Student: Which surface does this nanobody cover on its target, a long-chain-fatty-acid--CoA ligase from Microbacteriaceae?

The target sequence is: MILRAGTNVHPTEIERVLEAHPAVRGAVAFGVPDVDLGQRIEAVVDATGSDVTEERLLAWIASRLDASRRPAAVHVVASPVRDDAGKTSRRAYARRYADPGDQRG

The starting nanobody is: QVQLQESGGGLVQAGGSLRLSCAASGSDLRYYRWGWYRQAPGKQRELVAHSFATGYTRYADSVKGRFTISRDNAKNTVYLQMNSLKPEDTAVYYCNAYRFGPDGTRLNYWGQGTQVTVSS

Predicted structure:
Amino acid sequence: MILRAGTNVHPTEIERVLEAHPAVRGAVAFGVPDVDLGQRIEAVVDATGSDVTEERLLAWIASRLDASRRPAAVHVVASPVRDDAGKTSRRAYARRYADPGDQRG
Amino acid sequence: QVQLQESGGGLVQAGGSLRLSCAASGSDLRYYRWGWYRQAPGKQRELVAHSFATGYTRYADSVKGRFTISRDNAKNTVYLQMNSLKPEDTAVYYCNAYRFGPDGTRLNYWGQGTQVTVSS
Repeated sequence: MILRAGTNVHPTEIERVLEAHPAVRGAVAFGVPDVDLGQRIEAVVDATGSDVTEERLLAWIASRLDASRRPAAVHVVASPVRDDAGKTSRRAYARRYADPGDQRG
Repeated sequence: QVQLQESGGGLVQAGGSLRLSCAASGSDLRYYRWGWYRQAPGKQRELVAHSFATGYTRYADSVKGRFTISRDNAKNTVYLQMNSLKPEDTAVYYCNAYRFGPDGTRLNYWGQGTQVTVSS
């Protein structure tokens, strides 16, 4: 459960919308801390074998989810996001994609 | 080579306005998260504003209602409009562009900074 701007959002709702796209092999949605929203929604998407862009996936989501449930970011990767049993760790993705503050250059 | 170059800094009196620009070269950054950060002497660098590729924007509490981040993807440029400036806004302002690549690596670019000084 992701608490975004006071709204409870279940990650599976976003995952199912993304996985309905023909280019998507699997999707994982998760909440990361956000100074304005409490949590913002982000997703990682396995699009192996496709050149689909984040822009196209965001357009897909915008036509299928209202604004209160939309990810702030969708990360397209070329590797599995779930194991062979369909298992994943949303907590691990949330830690990986959370803002550590600035990235020292 | 991706390079970010800030401009528009300077000296301004309290209550005044400045517009910062950050132009990118070497790659098209439209799918990146753009950000403005600032660092005052003796303080840690802090977030000022983010512009996500989705159109989501967010601001530090200290600048809400006074600062506006915007982007022009055709010019590969991000802006920070700073209104109602206060002496506490004095800092070096840094532009940032950030994205996860498809292999999961972080792509993270910083500008050199531009000085903003707000006198009372």

Tutor: It covers an acidic loop around Asp34 and Asp36, strands bearing Arg40 and His75, the nearby Ala72, a helix carrying Glu54, Glu55 and Leu58, and the stretch from Arg96 to Asp99. Numbering runs sequentially along each chain, with no antibody scheme. Every structure and every effect on binding here is computed, not measured.

Student: What happens with aspartate in place of the binder's Tyr56 and glycine in place of Asn108?

Tutor: Predicted affinity decreases sharply, so the starting design remains the current lead. Tyr56, in CDR2, hydrogen-bonds to target Asp34 and lies against Leu37 and Ala72, while binder Asn108 has no consistent partner. The mutant cannot be placed reliably. The acidic loop may repel aspartate, but the two mutations are not separated.

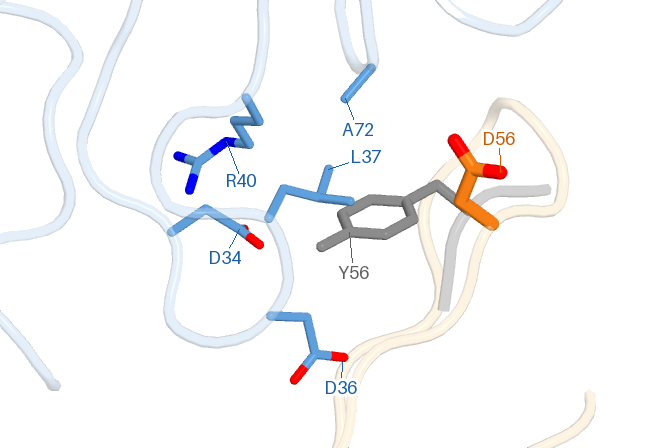
Aspartate (orange) in place of Tyr56 (gray), overlaid on the earlier pose, with target Asp34, Leu37 and Ala72 (blue). Dashes in these pictures mark polar contacts in a single prediction; the description keeps to bonds found in a majority of the models.

Student: What about tyrosine in place of Arg33 and valine in place of Phe100?

Tutor: There is a large decrease in predicted affinity, and no dependable pose emerges. In the current lead, Arg33 of CDR1 forms a salt bridge with target Asp99, and Phe100 of CDR3 rests against target His75 and Tyr97. Either mutation could be responsible.

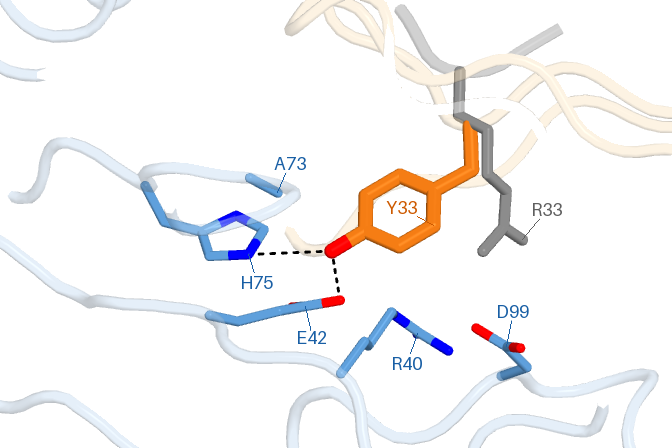
Tyrosine in place of Arg33, with target Arg40, Glu42 and Asp99.

Student: And glutamate in place of Arg30?

Tutor: Predicted affinity decreases. This CDR1 arginine has no steady contact here, but glutamate brings a negative charge close to target Glu55, which suggests repulsion. Binder Tyr56 also loses its packing against target Ala72.

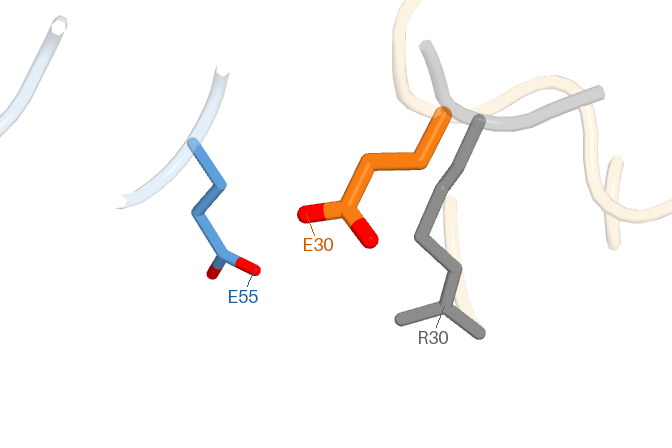
Glutamate in place of Arg30, with target Glu55.

Student: How does serine in place of Thr54 fare?

Tutor: Predicted affinity increases, and this mutant becomes the current lead. Like threonine, the CDR2 serine touches target Leu58 and Ala72 and hydrogen-bonds to the Ala72 backbone. It adds a hydrogen bond between its own backbone and that of Ala72. Shedding a methyl group perhaps lets the chains settle closer.

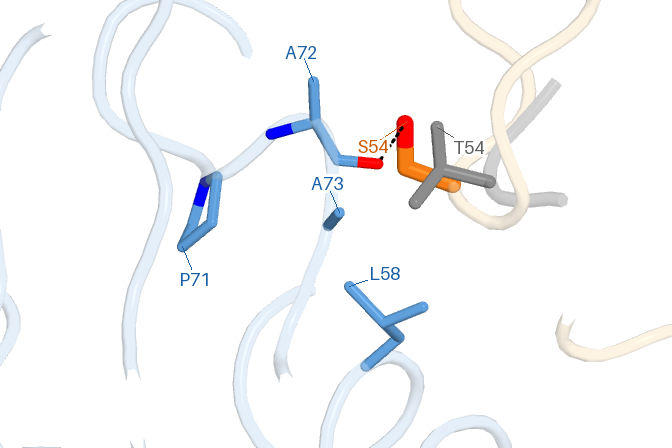
Serine in place of Thr54, with target Leu58 and Ala72.

Student: What does leucine in place of Phe100 do?

Tutor: It decreases predicted affinity. In the current lead, the phenylalanine leans on target Tyr97. Leucine touches both Tyr97 and Arg96, so touching more residues is no guarantee of a gain. A flat ring may fit against the tyrosine better than a branched side chain does.

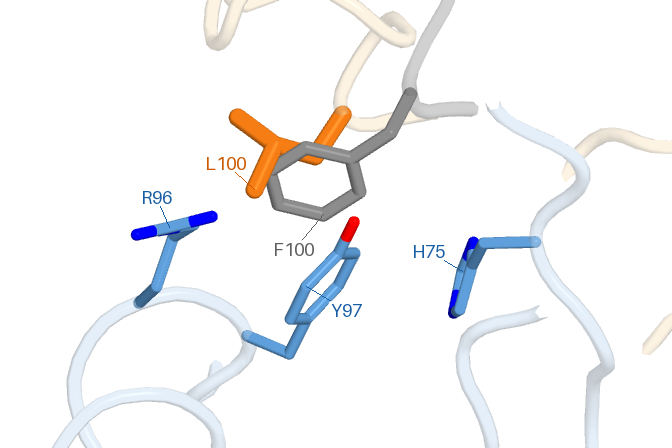
Leucine in place of Phe100, with target His75, Arg96 and Tyr97.

Student: And phenylalanine in place of Tyr56?

Tutor: Predicted affinity decreases steeply. The ring still meets target Leu37 and Ala72, and now Arg40, but both the hydrogen bond and the packing with Asp34 disappear. Binder Ser54 loses its backbone-to-backbone bond, and binder Arg99 its salt bridge to target Glu54. Since only a hydroxyl is removed, that group probably helps position the wider interface.

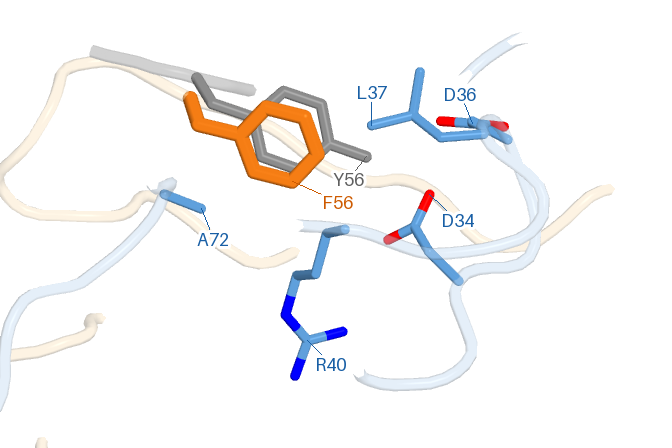
Phenylalanine in place of Tyr56, with target Asp34, Leu37, Arg40 and Ala72.

Student: What comes of methionine in place of Phe52?

Tutor: The result is a large decrease in predicted affinity. Phe52, in CDR2, sits against target Arg40 and Ala72, whereas the mutant has no trustworthy placement. Aromatic rings pack well against arginine, and a flexible methionine may be a poor substitute for that broad face.

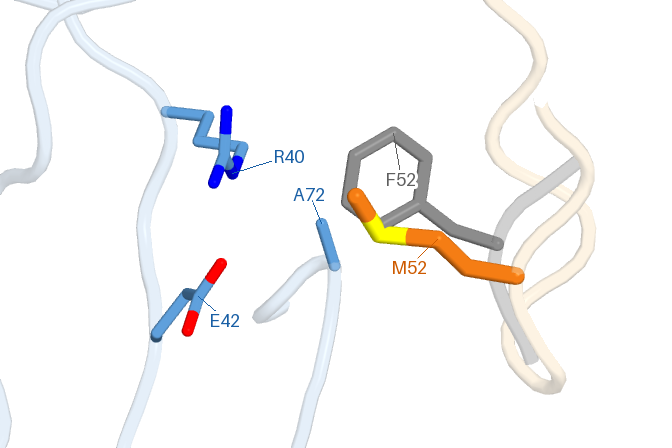
Methionine in place of Phe52, with target Arg40, Glu42 and Ala72.

Student: How about tryptophan in place of Ser54?

Tutor: Predicted affinity decreases. Tryptophan lies against target Glu54, Glu55 and Leu58, giving up the hydrogen bonds to Ala72. Binder Arg33 gains a salt bridge to target Glu42, and binder Tyr59 a backbone hydrogen bond to target Asp36, but binder Arg99 loses its bridge. The ring seems too bulky to sit where serine does.

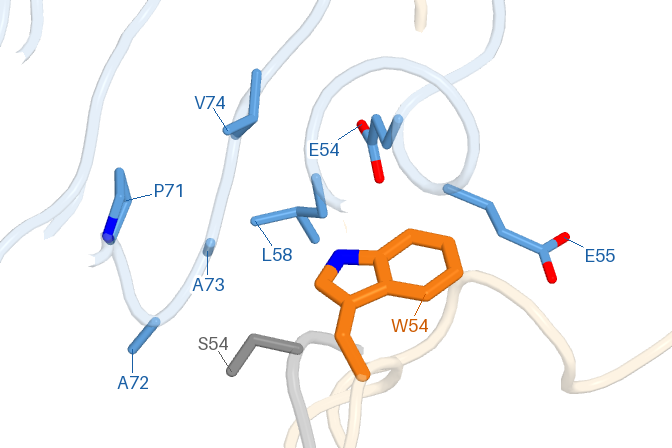
Tryptophan in place of Ser54, with target Glu54, Glu55, Leu58 and Ala72.

Student: What about leucine in place of Tyr31 and serine in place of Arg58?

Tutor: Predicted affinity increases, and both mutations join the current lead. Leucine touches target Glu55, as the tyrosine does. Arg58 has salt bridges to target Asp34 and Asp99 but sits near the positive Arg40; serine keeps only the packing against Asp36. The pose shifts, and binder Ser54 loses its backbone-to-backbone bond. Relief of repulsion may outweigh these losses, though neither mutation can be credited alone.

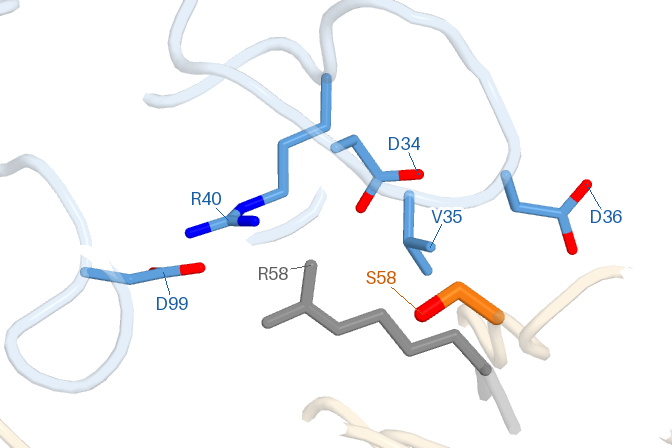
Serine in place of Arg58, with target Asp34, Asp36, Arg40 and Asp99.

Student: And tyrosine in place of Arg33 with lysine in place of Tyr56?

Tutor: Predicted affinity decreases greatly. The pair removes the arginine that bridges to target Asp99 and the tyrosine that bonds to target Asp34, and the resulting complex is too uncertain to read. Offering the acidic loop a positive charge is apparently not enough in this combination.

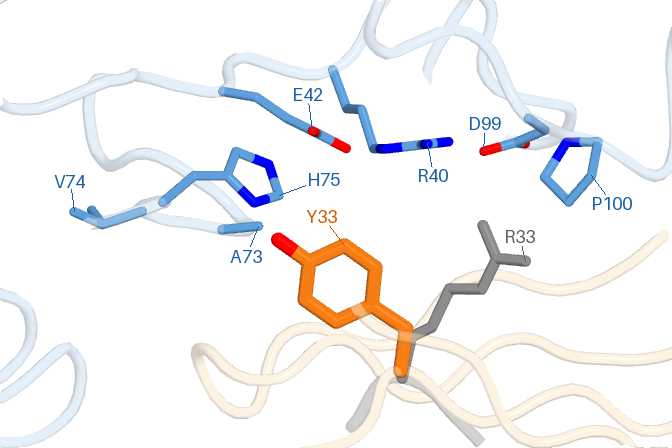
Tyrosine in place of Arg33, overlaid on the earlier pose, with target Arg40, His75 and Asp99.

Student: What happens with tyrosine in place of Phe52 and tryptophan in place of Phe100?

Tutor: Together they decrease predicted affinity. Tyrosine keeps the packing against target Arg40 and Ala72 and adds a hydrogen bond to Arg40. Tryptophan keeps the current lead's contacts with target Arg96 and Tyr97 and adds His75. The pose shifts, but the contacts themselves do not explain the decrease.

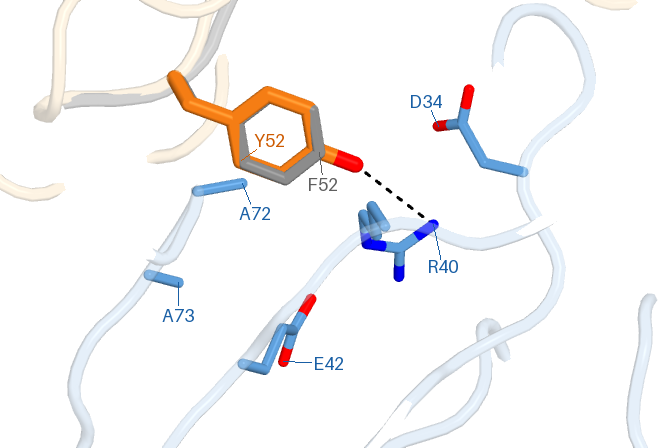
Tyrosine in place of Phe52, with target Arg40 and Ala72.

Student: How do tyrosine in place of Trp34 and arginine in place of Tyr98 fare?

Tutor: Predicted affinity increases, making this mutant the current lead. Binder Tyr98, in CDR3, rests on target Pro100. Arginine instead forms a salt bridge with target Asp99 and a hydrogen bond to the Tyr97 backbone, despite nearing Arg40. The pose shifts, with binder Phe100 regaining target His75 and binder Pro102 its backbone bond to target Ala78. The new polar contacts are a plausible cause, but binder position 34, with no steady contact before or after, could contribute indirectly.

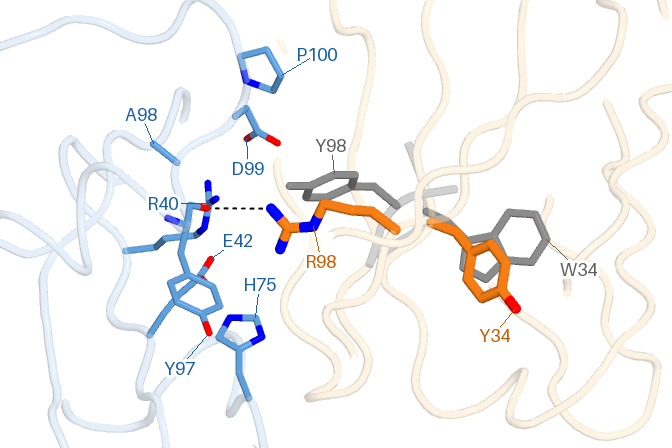
Arginine in place of Tyr98 and tyrosine in place of Trp34, with target Arg40, Tyr97, Asp99 and Pro100.

Student: What about phenylalanine in place of Arg99 and lysine in place of Phe100?

Tutor: A sharp decrease in predicted affinity follows. The new phenylalanine finds nothing to replace the salt bridge to target Glu54, and lysine only grazes target Arg96 and Tyr97. The pose moves, and binder Arg98 and Pro102 lose their hydrogen bonds to the target backbone. The pair appears to loosen much of CDR3.

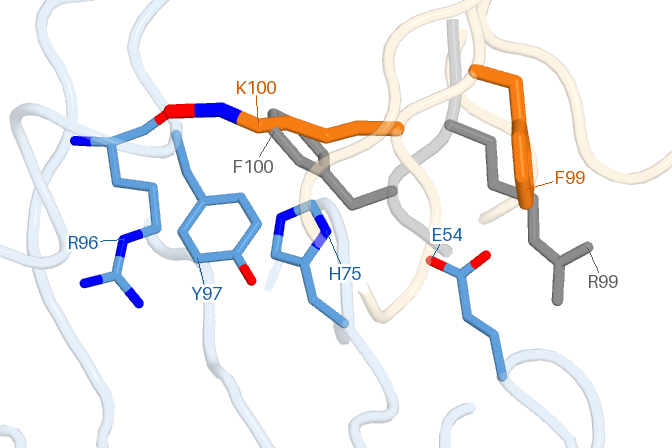
Phenylalanine in place of Arg99 and lysine in place of Phe100, with target Glu54, His75, Arg96 and Tyr97.

Student: And histidine in place of Phe52?

Tutor: Predicted affinity decreases by a wide margin. Histidine still meets target Arg40 and Ala72, and binder Ser54 even recovers its backbone-to-backbone bond, so the contacts offer no clear reason. Possibly the smaller, more polar ring makes a weaker partner for the same surface.

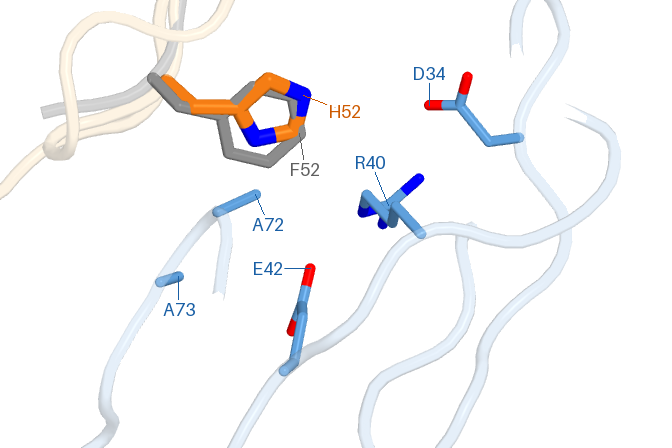
Histidine in place of Phe52, with target Arg40, Glu42 and Ala72.

Student: What do tyrosine in place of Phe100 and tyrosine in place of Asp103 do?

Tutor: They decrease predicted affinity severely, leaving no reliable pose. In the current lead, Phe100 nestles against target His75 and Tyr97, while Asp103 just brushes target Arg96. The added hydroxyl may fit poorly, or trading aspartate for a large ring may disturb the loop.

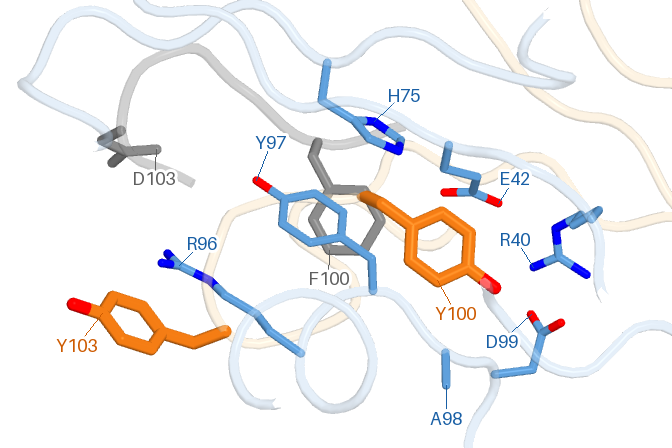
Tyrosines in place of Phe100 and Asp103, overlaid on the earlier pose, with target His75, Arg96 and Tyr97.

Student: How about asparagine in place of Arg33 and valine in place of Phe100?

Tutor: Predicted affinity decreases. Asparagine gives up the salt bridge to target Asp99 and scarcely reaches Ala73, while valine retains target His75 and Tyr97. Some new packing appears elsewhere, but binder Arg98 loses its bond to the target's Tyr97 backbone. Valine fares worse in its earlier pairing with tyrosine, hinting that position 33 tolerates asparagine better, although the backgrounds differ.

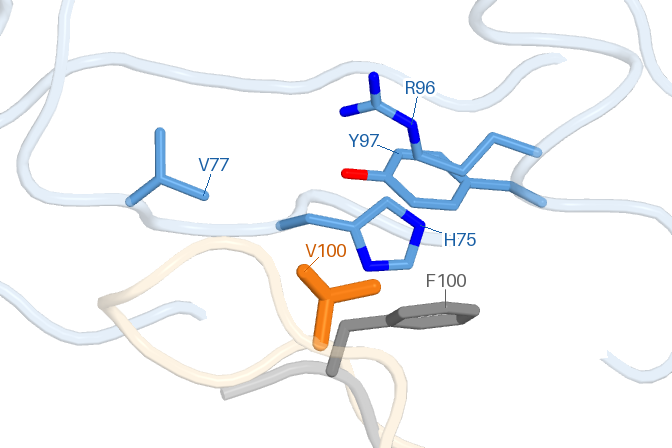
Valine in place of Phe100, with target His75 and Tyr97.

Student: Which design is best overall?

Tutor: It is the one carrying Leu31, Tyr34, Ser54, Ser58 and Arg98. Its predicted affinity increases greatly over the start, and its interface is modelled with confidence.

Its sequence is: QVQLQESGGGLVQAGGSLRLSCAASGSDLRLYRYGWYRQAPGKQRELVAHSFASGYTSYADSVKGRFTISRDNAKNTVYLQMNSLKPEDTAVYYCNARRFGPDGTRLNYWGQGTQVTVSS

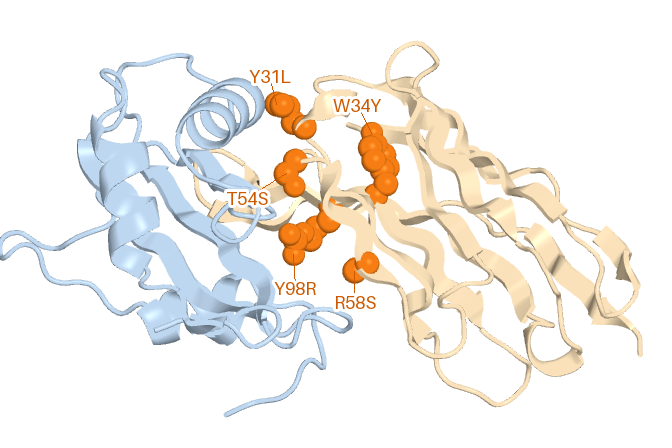
The whole final complex, with the target pale blue, the binder pale orange and side chains that differ from the start as orange spheres.

Student: So what does this target want from a binder?

Tutor: In CDR2, the predictions favor phenylalanine at 52 against target Arg40 and Ala72, a small serine at 54 bonding to the Ala72 backbone, and tyrosine at 56 with its hydroxyl available to target Asp34. In CDR3, they favor phenylalanine at 100 against target His75 and Tyr97.

They also favor arginines at 33 and 98 facing target Asp99, arginine at 99 facing target Glu54, and a small neutral residue at 58, though that evidence comes from paired mutations.

They argue against a negative charge at binder position 30, bulk at 54, and even conservative replacements for the rings at 52, 56 and 100.